# Covering an Arginine-Rich Face of a Winged Helix Regulator

The surface in question belongs to a winged helix-turn-helix transcriptional regulator from the Terrabacteria group, a member of a fold family that commonly binds DNA. The binder is a small protein of 63 residues. Every structure and outcome here is computed, and nothing has been measured in a laboratory.

Target sequence: MSNFSQRGPIRPPAAGQRGPARLASKHSSADESPGLLLWQVTNRWQAAQRAALKPFDLTHVQFVLLATLTWLGDGLITQKQLAQHSATDPMMTSQVLRTLEERGLICRGRHPTDARARTLSVTSSGAALANRAIVAVEGCDADFFKPLGHSSTQFTTQLRALRQHARRDERLPRHAAAAARSTAEGCDP

Starting binder sequence: SKLEAFLDRLDRIANDEEAYRALAADLARRGAPRLGEIVMKMFYEGYWTQDEFDEVADYLARQ

Modelled complex:
């Protein structure tokens, strides 16, 4: 018993064993599956962000859309372009924008030269809220990712590689940064 | 113009899905269900193609 007093948790059977009640996974445990780990980590991260945003009365999706519009600055982005940039389905995007507009955080306008398009702008109140909320969001991220330490840069690089592979059939508008330099007038009352 | 008035109406209800759906249903009852679909696209996407815009303009010109 001298060297075996530290029995760990129940050990799963070796890979390749079969039975009707067993998962036929190539991984010896859930802790070795990057997909299951990503699921668990993402759920924890979302919960942390939801808590960080609660003082601002913002859901995470509301914050992302509001912050994106604040970053772009000029109100020449369409609802379709915003949904594509945020990877948010059109119905969710429309519902979130309705809520943000009802709160006076954004407004809609007609595109100045294209009658086929409606544009989105952030209000002064919306920009102020986004700038306060981003401090909490980034503080939450810093705390959440702190255990990575010096590996944080490598982790970010790996996330970019996965995003690039997942987006191989998508393209973002090249002029999103240029649109951010042209601030729309007349959105605030 | 009839088109400008229609666009102004859509702008006034831009945040009101129920109003858009009511307008689309009215268009369908008047024999223009395709126009109702184009109207709902403006609500969800904020954009029409040139063909969609022309379809709206042509319908209104006949009213």
């Amino acid at each position: 018993m001298s060297n075996f007093s530290q029995r760990g948790p129940i050990r799963p059977p070796a890979a390749g064993q079969r039975g009707p009640a067993r998962l036929a996974s190539k991984h010896s445990s859930a802790d070795e599956s990057p997909g299951l780990l990503l699921w668990q980590v993402t759920n924890r991260w979302q919960a942390a962000q939801r808590a960080a945003l609660k003082p601002f009365d913002l859901t995470h999706v509301q914050f992302v859309l509001l912050a994106t519009l604040t970053w772009l600055g000029d109100g020449l982005i369409t609802q379709k372009q915003l949904a594509q940039h945020s990877a948010t389905d059109p119905m969710m995007t429309s519902q979130v924008l309705r809520t943000l507009e009802e709160r006076g955080l954004i407004c809609r306008g007609r595109h100045p030269t294209d009658a086929r398009a409606r544009t989105l702008s952030v209000t002064s109140s919306g920009a102020a809220l986004a700038n306060r909320a981003i401090v909490a969001v980034e503080g939450c991220d810093a705390d959440f990712f702190k255990p990575l330490g010096h590996s944080s840069t490598q982790f970010t690089t790996q996330l970019r590689a996965l995003r690039q592979h997942a987006r191989r059939d998508e393209r973002l508008p090249r002029h999103a940064a240029a649109a951010a330099r042209s601030t729309a007038e007349g959105c605030d009352p | 113009s009839k088109l400008e008035a229609f666009l102004d109406r859509l702008d006034r209800i831009a945040n009101d899905e129920e109003a858009y759906r009511a307008l689309a249903a009215d268009l369908a009852r008047r024999g223009a269900p395709r126009l109702g679909e184009i109207v709902m696209k403006m609500f969800y996407e904020g954009y029409w193609t040139q063909d969609e815009f022309d379809e709206v303009a042509d319908y209104l010109a006949r009213q």

The covered face of the target is strongly basic. R108, R110 and R118 lie on its strands, R116 on a loop, and K80 and R98 on its helices. Among them sit greasy residues (P90, M91, L97, I106, L120) and one acid, E101. The starting binder meets this face with helix 1, the loop after it, and the stretch from helix 3 into helix 4. Each trial below is compared with the baseline, the best design so far.

## Helix 1 and the loop after helix 3

Trial 1 is D8W. The binder's D8, on helix 1, forms a salt bridge with the target's R110. Can a large aromatic ring stand in for that charge?

Prediction: it scores level with the baseline, which keeps D8. W8 lies against R110 instead of pairing with it. Arginine can stack with aromatic rings as well as pair with acids, which may be why little changes.

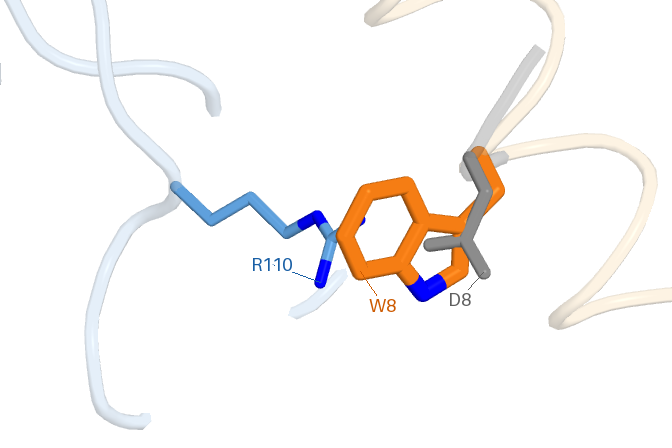
The D8W swap beside the target's R110, with the old side chain in gray, the new one in orange and the target in blue. These views use one predicted model apiece and draw its polar contacts as dashes; the text follows the consensus of the predictions, so the two can differ.

Trial 2 joins L7Y and Y47W. The binder's L7, on helix 1, only grazes the target's R110 and A115, while Y47, in the loop after helix 3, rests against A117. Do two altered rings suit these spots?

Prediction: the pair scores below the baseline and is not kept. The model settles on no reliable placement for the binder, so there are no contacts to interpret, and the two swaps can't be told apart.

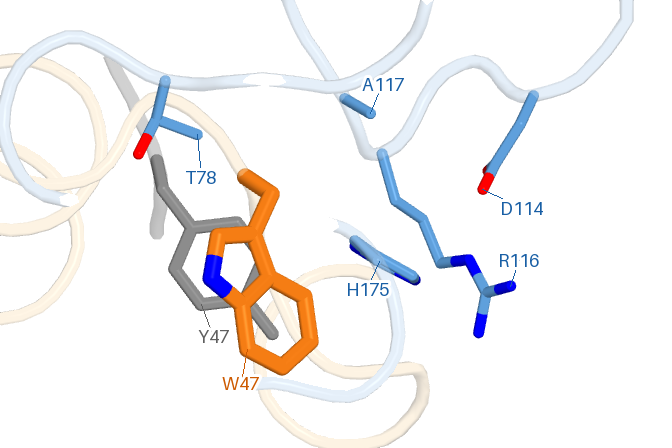
The Y47W swap near the target's T78, D114, R116, A117 and H175.

## The loop after helix 1

Trial 3 is N15D. The binder's N15 bonds through its backbone to the target's R98 and touches R98 and E101. What does a negative charge do here?

Prediction: it scores level with the baseline, and N15 stays. D15 ends up near E101, another acid. Like charges should repel, yet the score shows no clear penalty, and the contacts don't explain why.

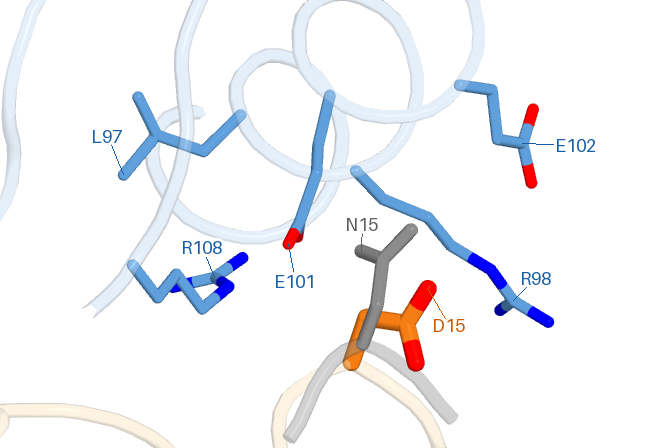
The N15D swap near the target's L97, R98, E101, E102 and R108.

Trial 4 is N15W, at the same position and with the same old contacts. Would a wide aromatic side chain do more?

Prediction: it scores far above the baseline, so W15 is carried forward. The ring now covers the target's L97, R98, E101, R108 and L120, and the residue also hydrogen-bonds to E101. A likely reason is that tryptophan is large enough to cover greasy residues and the arginines beside them.

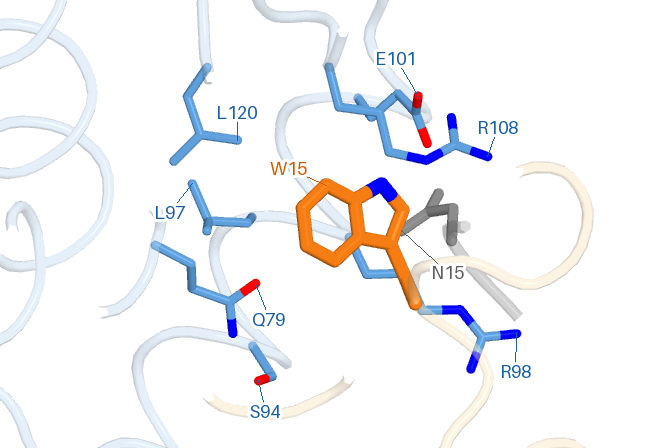
The N15W swap among the target's Q79, S94, L97, R98, E101, R108 and L120.

## The turn from helix 3 to helix 4

Trial 5 is Y47E. In the baseline, the binder's Y47 rests against the target's R116 and A117. Is an acid a better fit than this ring?

Prediction: it scores above the baseline, and E47 is carried forward. E47 hydrogen-bonds to T78 and touches T78, K80 and A117, giving up R116. An acid close to the basic K80 is a plausible source of the gain.

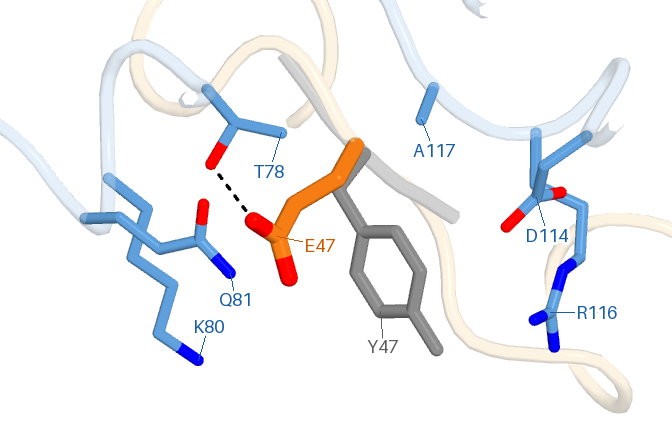
The Y47E swap near the target's T78, K80, Q81, D114, R116 and A117.

Trial 6 is M42W. The binder's M42, on helix 3, makes only slight contact with the target's R108, R116 and R118. Does a bigger side chain help?

Prediction: it scores level with the baseline, and M42 stays. W42 does reach R116, A117 and R118, but D11 on helix 1 loses its packing against R118. The gain and the loss may offset each other.

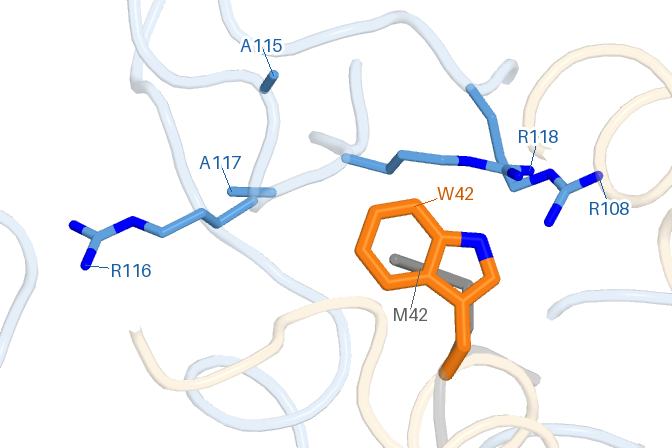
The M42W swap near the target's R108, A115, R116, A117 and R118.

Trial 7 is W48F. The binder's W48 pairs with the target's R116, backbone to backbone. Does it matter which aromatic ring sits on that backbone?

Prediction: it scores below the baseline, which keeps W48. The backbone pairing survives and F48 even touches R116, while E45 loses its backbone bond to Q79. These contacts don't clearly account for the drop.

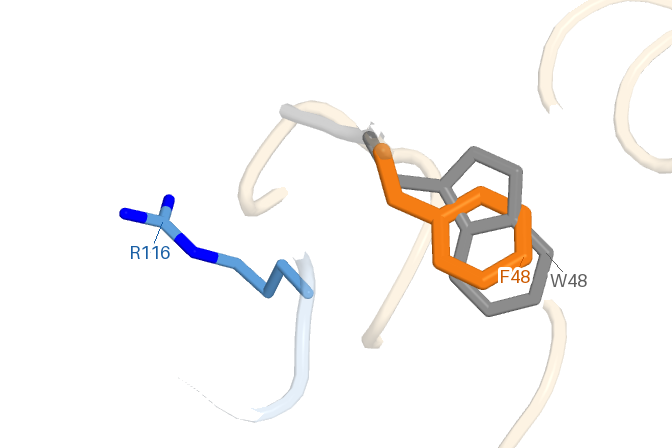
The W48F swap beside the target's R116.

## Charges at both loops

Trial 8 joins D16N and E45K. The binder's D16, after helix 1, grazes the target's R98. E45, at the end of helix 3, bonds backbone to backbone with Q79 and K80 and lies against K80. What happens when both acids go?

Prediction: the pair scores below the baseline, and both acids stay. N16 still grazes R98, and K45 keeps its link to K80 but not the one to Q79. Placing a lysine against the target's lysine is a likely cost, though the pairing leaves each swap's share unknown.

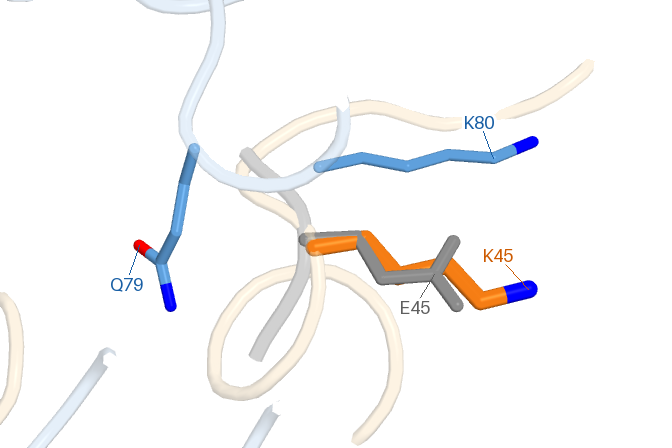
The E45K swap near the target's Q79 and K80.

Trial 9 is W15N, which puts the starting residue back. In the baseline, the binder's W15 covers the target's L97, R98, E101, R108 and L120. Is it still needed beside E47?

Prediction: the swap scores below the baseline, and W15 stays. N15 touches only E101, and the binder's F43 loses its contact with S94. The small polar side chain probably leaves the greasy residues uncovered.

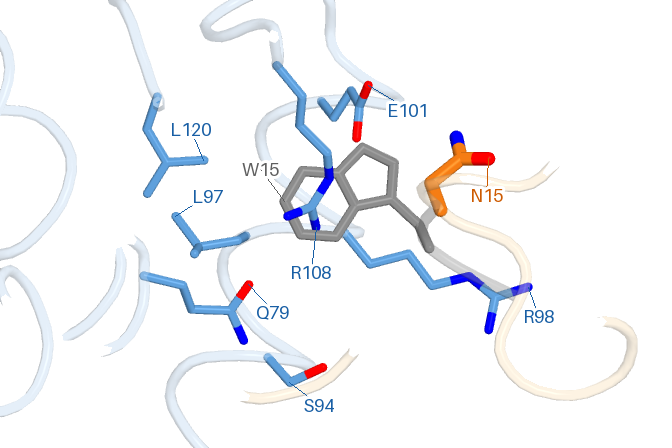
The W15N swap near the target's Q79, S94, L97, R98, E101, R108 and L120.

## Helix 3, helix 4 and the loop between helices 1 and 2

Trial 10 is F43W. The binder's F43, on helix 3, bonds through its backbone to the target's Q79 and rests against S94. Is there use for a larger ring?

Prediction: it scores level with the baseline, and F43 stays. W43 makes the same contacts, so the extra size seems to find nothing new to touch.

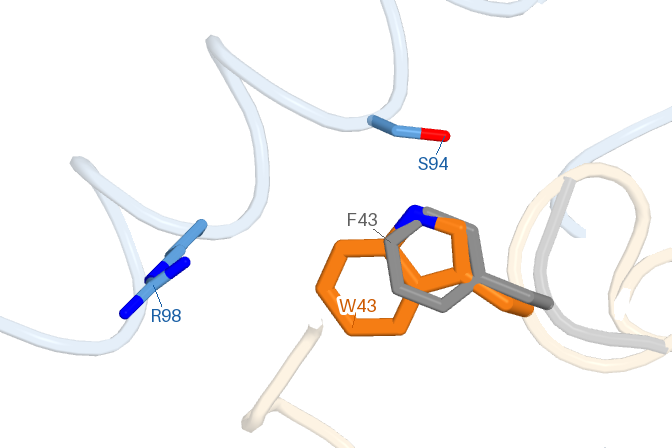
The F43W swap near the target's S94 and R98.

Trial 11 is A14Q. The binder's A14, next to W15, touches the target's R108 and bonds to it through its backbone. Can a longer polar side chain add to this?

Prediction: it scores level with the baseline, which keeps A14. Q14 still touches R108, but the backbone bond is gone. The longer side chain brings no new partner that might have raised the score.

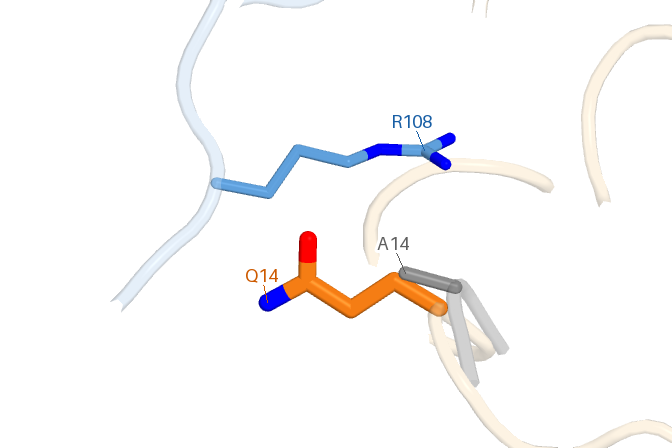
The A14Q swap beside the target's R108.

Trial 12 is Q50Y. The binder's Q50, on helix 4, hydrogen-bonds to the target's R116. Would an aromatic ring hold that arginine better?

Prediction: it scores below the baseline, and Q50 stays. Y50 lies against R116 without the hydrogen bond. That loss may matter, but D11, W15 and W48 all gain polar contacts in this model, so the contacts give no clean explanation.

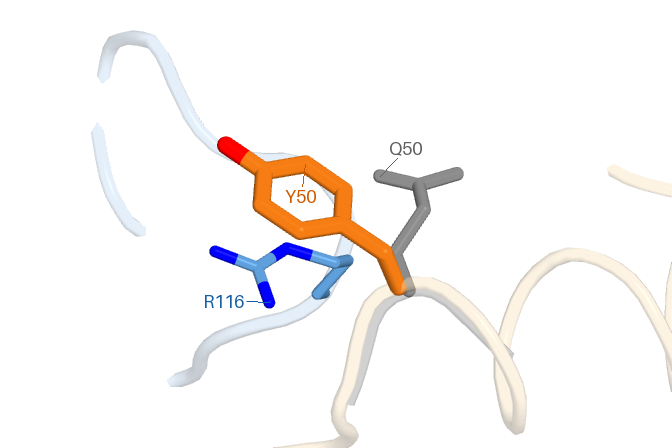
The Q50Y swap beside the target's R116.

Trial 13 joins F43Y and Y44L. The binder's F43 has the contacts described above. Its neighbor Y44 bonds through its backbone to the target's Q79 and lies against P90 and M91. What if the hydroxyl group moves from one residue to the other?

Prediction: the pair scores above the baseline, and both swaps are carried forward. Y43 now bonds through its backbone to Q79 and S94 and touches M91 as well as S94. L44 keeps all of Y44's contacts, which fits a greasy side chain against P90 and M91. Nothing here shows which swap matters more.

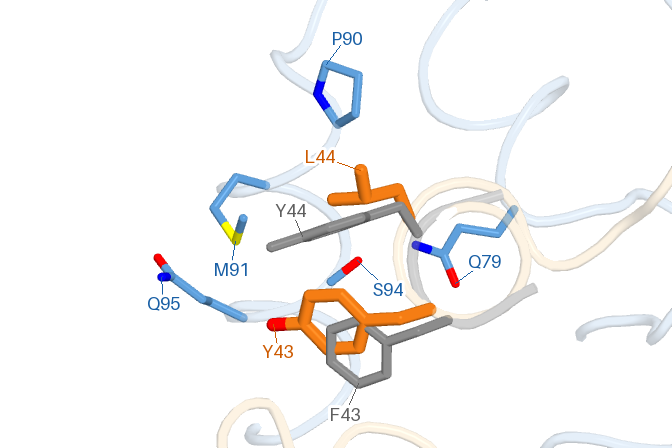
The F43Y and Y44L swaps near the target's Q79, P90, M91, S94 and Q95.

## The loop residues 14 and 15, and helix 1

Trial 14 is W15S. In the new baseline, the binder's W15 hydrogen-bonds to the target's Q79 and covers S94, L97, R98, E101, I106, R108 and L120. How much can a very small side chain replace?

Prediction: it scores far below the baseline, and W15 stays. S15 touches R98 and hydrogen-bonds to E101, but the rest of the patch is lost. Serine is probably too small to cover it.

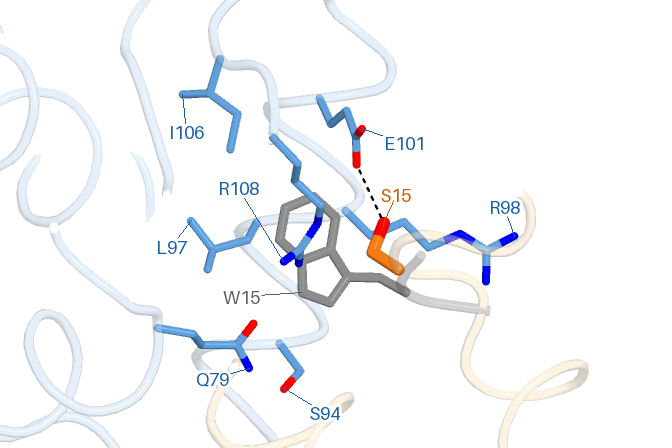
The W15S swap near the target's Q79, S94, L97, R98, E101, I106 and R108.

Trial 15 joins L7R and A14M. The binder's L7 brushes the target's R110, A115 and R118, and A14 brushes E101 and R108. Do longer side chains improve these light contacts?

Prediction: the pair scores far below the baseline, which keeps L7 and A14. The whole binder shifts. M14 reaches G109, R110 and R118, R7 finds no lasting partner, and D8 and D11 lose their salt bridges. An added arginine near the target's arginines may be unfavorable, but the two swaps can't be separated.

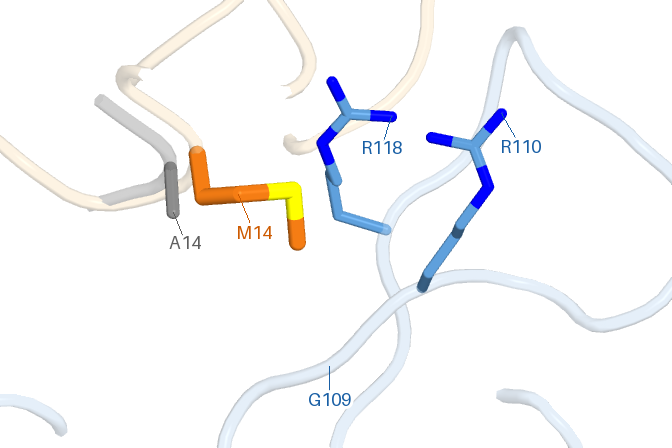
The A14M swap near the target's G109, R110 and R118, with the old binder laid onto the new pose.

Trial 16 is W15N, now tested beside Y43 and L44. The baseline's W15 has the same broad contacts as in trial 14. Can asparagine hold the loop in this setting?

Prediction: it scores far below the baseline, and W15 stays. N15 keeps only a hydrogen bond to E101, while D11 loses its salt bridge with R108 and Y43 its contact with M91. As with serine, lost coverage is the likely reason.

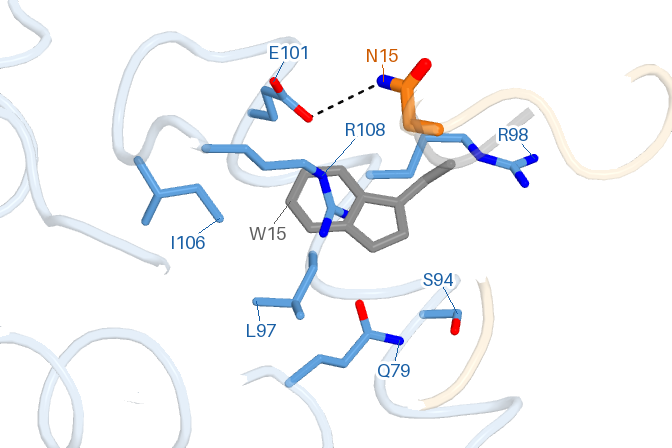
The W15N swap near the target's Q79, S94, L97, R98, E101, I106 and R108.

## The resulting design

The best design carries N15W, Y47E, F43Y and Y44L, and it scores far above the starting binder.

Final binder sequence: SKLEAFLDRLDRIAWDEEAYRALAADLARRGAPRLGEIVMKMYLEGEWTQDEFDEVADYLARQ

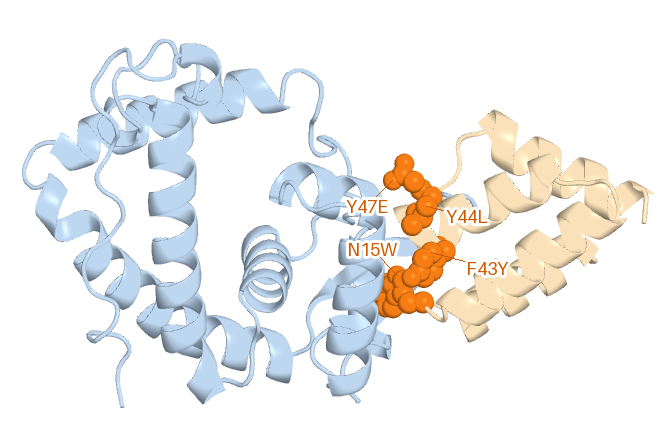
The whole final complex, with the target in pale blue, the binder in pale orange, and the side chains that differ from the start as orange spheres.

## What this target wants from a binder

The predictions most clearly favor a large aromatic side chain at binder position 15. Tryptophan there covers the target's L97, I106 and L120 together with R98 and R108, and asparagine and serine both score lower in its place.

At position 47, they favor an acid near the target's T78 and K80 over the starting tyrosine. At position 45, an acid also looks preferable to lysine, though that swap was tried only alongside D16N. Positions 43 and 44 do well as tyrosine and leucine against M91, S94 and P90, a result that belongs to the pair.

W48 and Q50, both near R116, are better left alone, since phenylalanine and tyrosine respectively score lower there. D8 and D11 form salt bridges with the target's arginines in the final model, but D8W scored level, so the charge at position 8 may not be essential. Extra size at positions 14, 42 and 43 brought no gain when tested alone.

What to avoid, then, is a small side chain at position 15 and, more tentatively, new positive charge facing this basic surface. Both swaps that added such charge scored lower, but each came with a partner.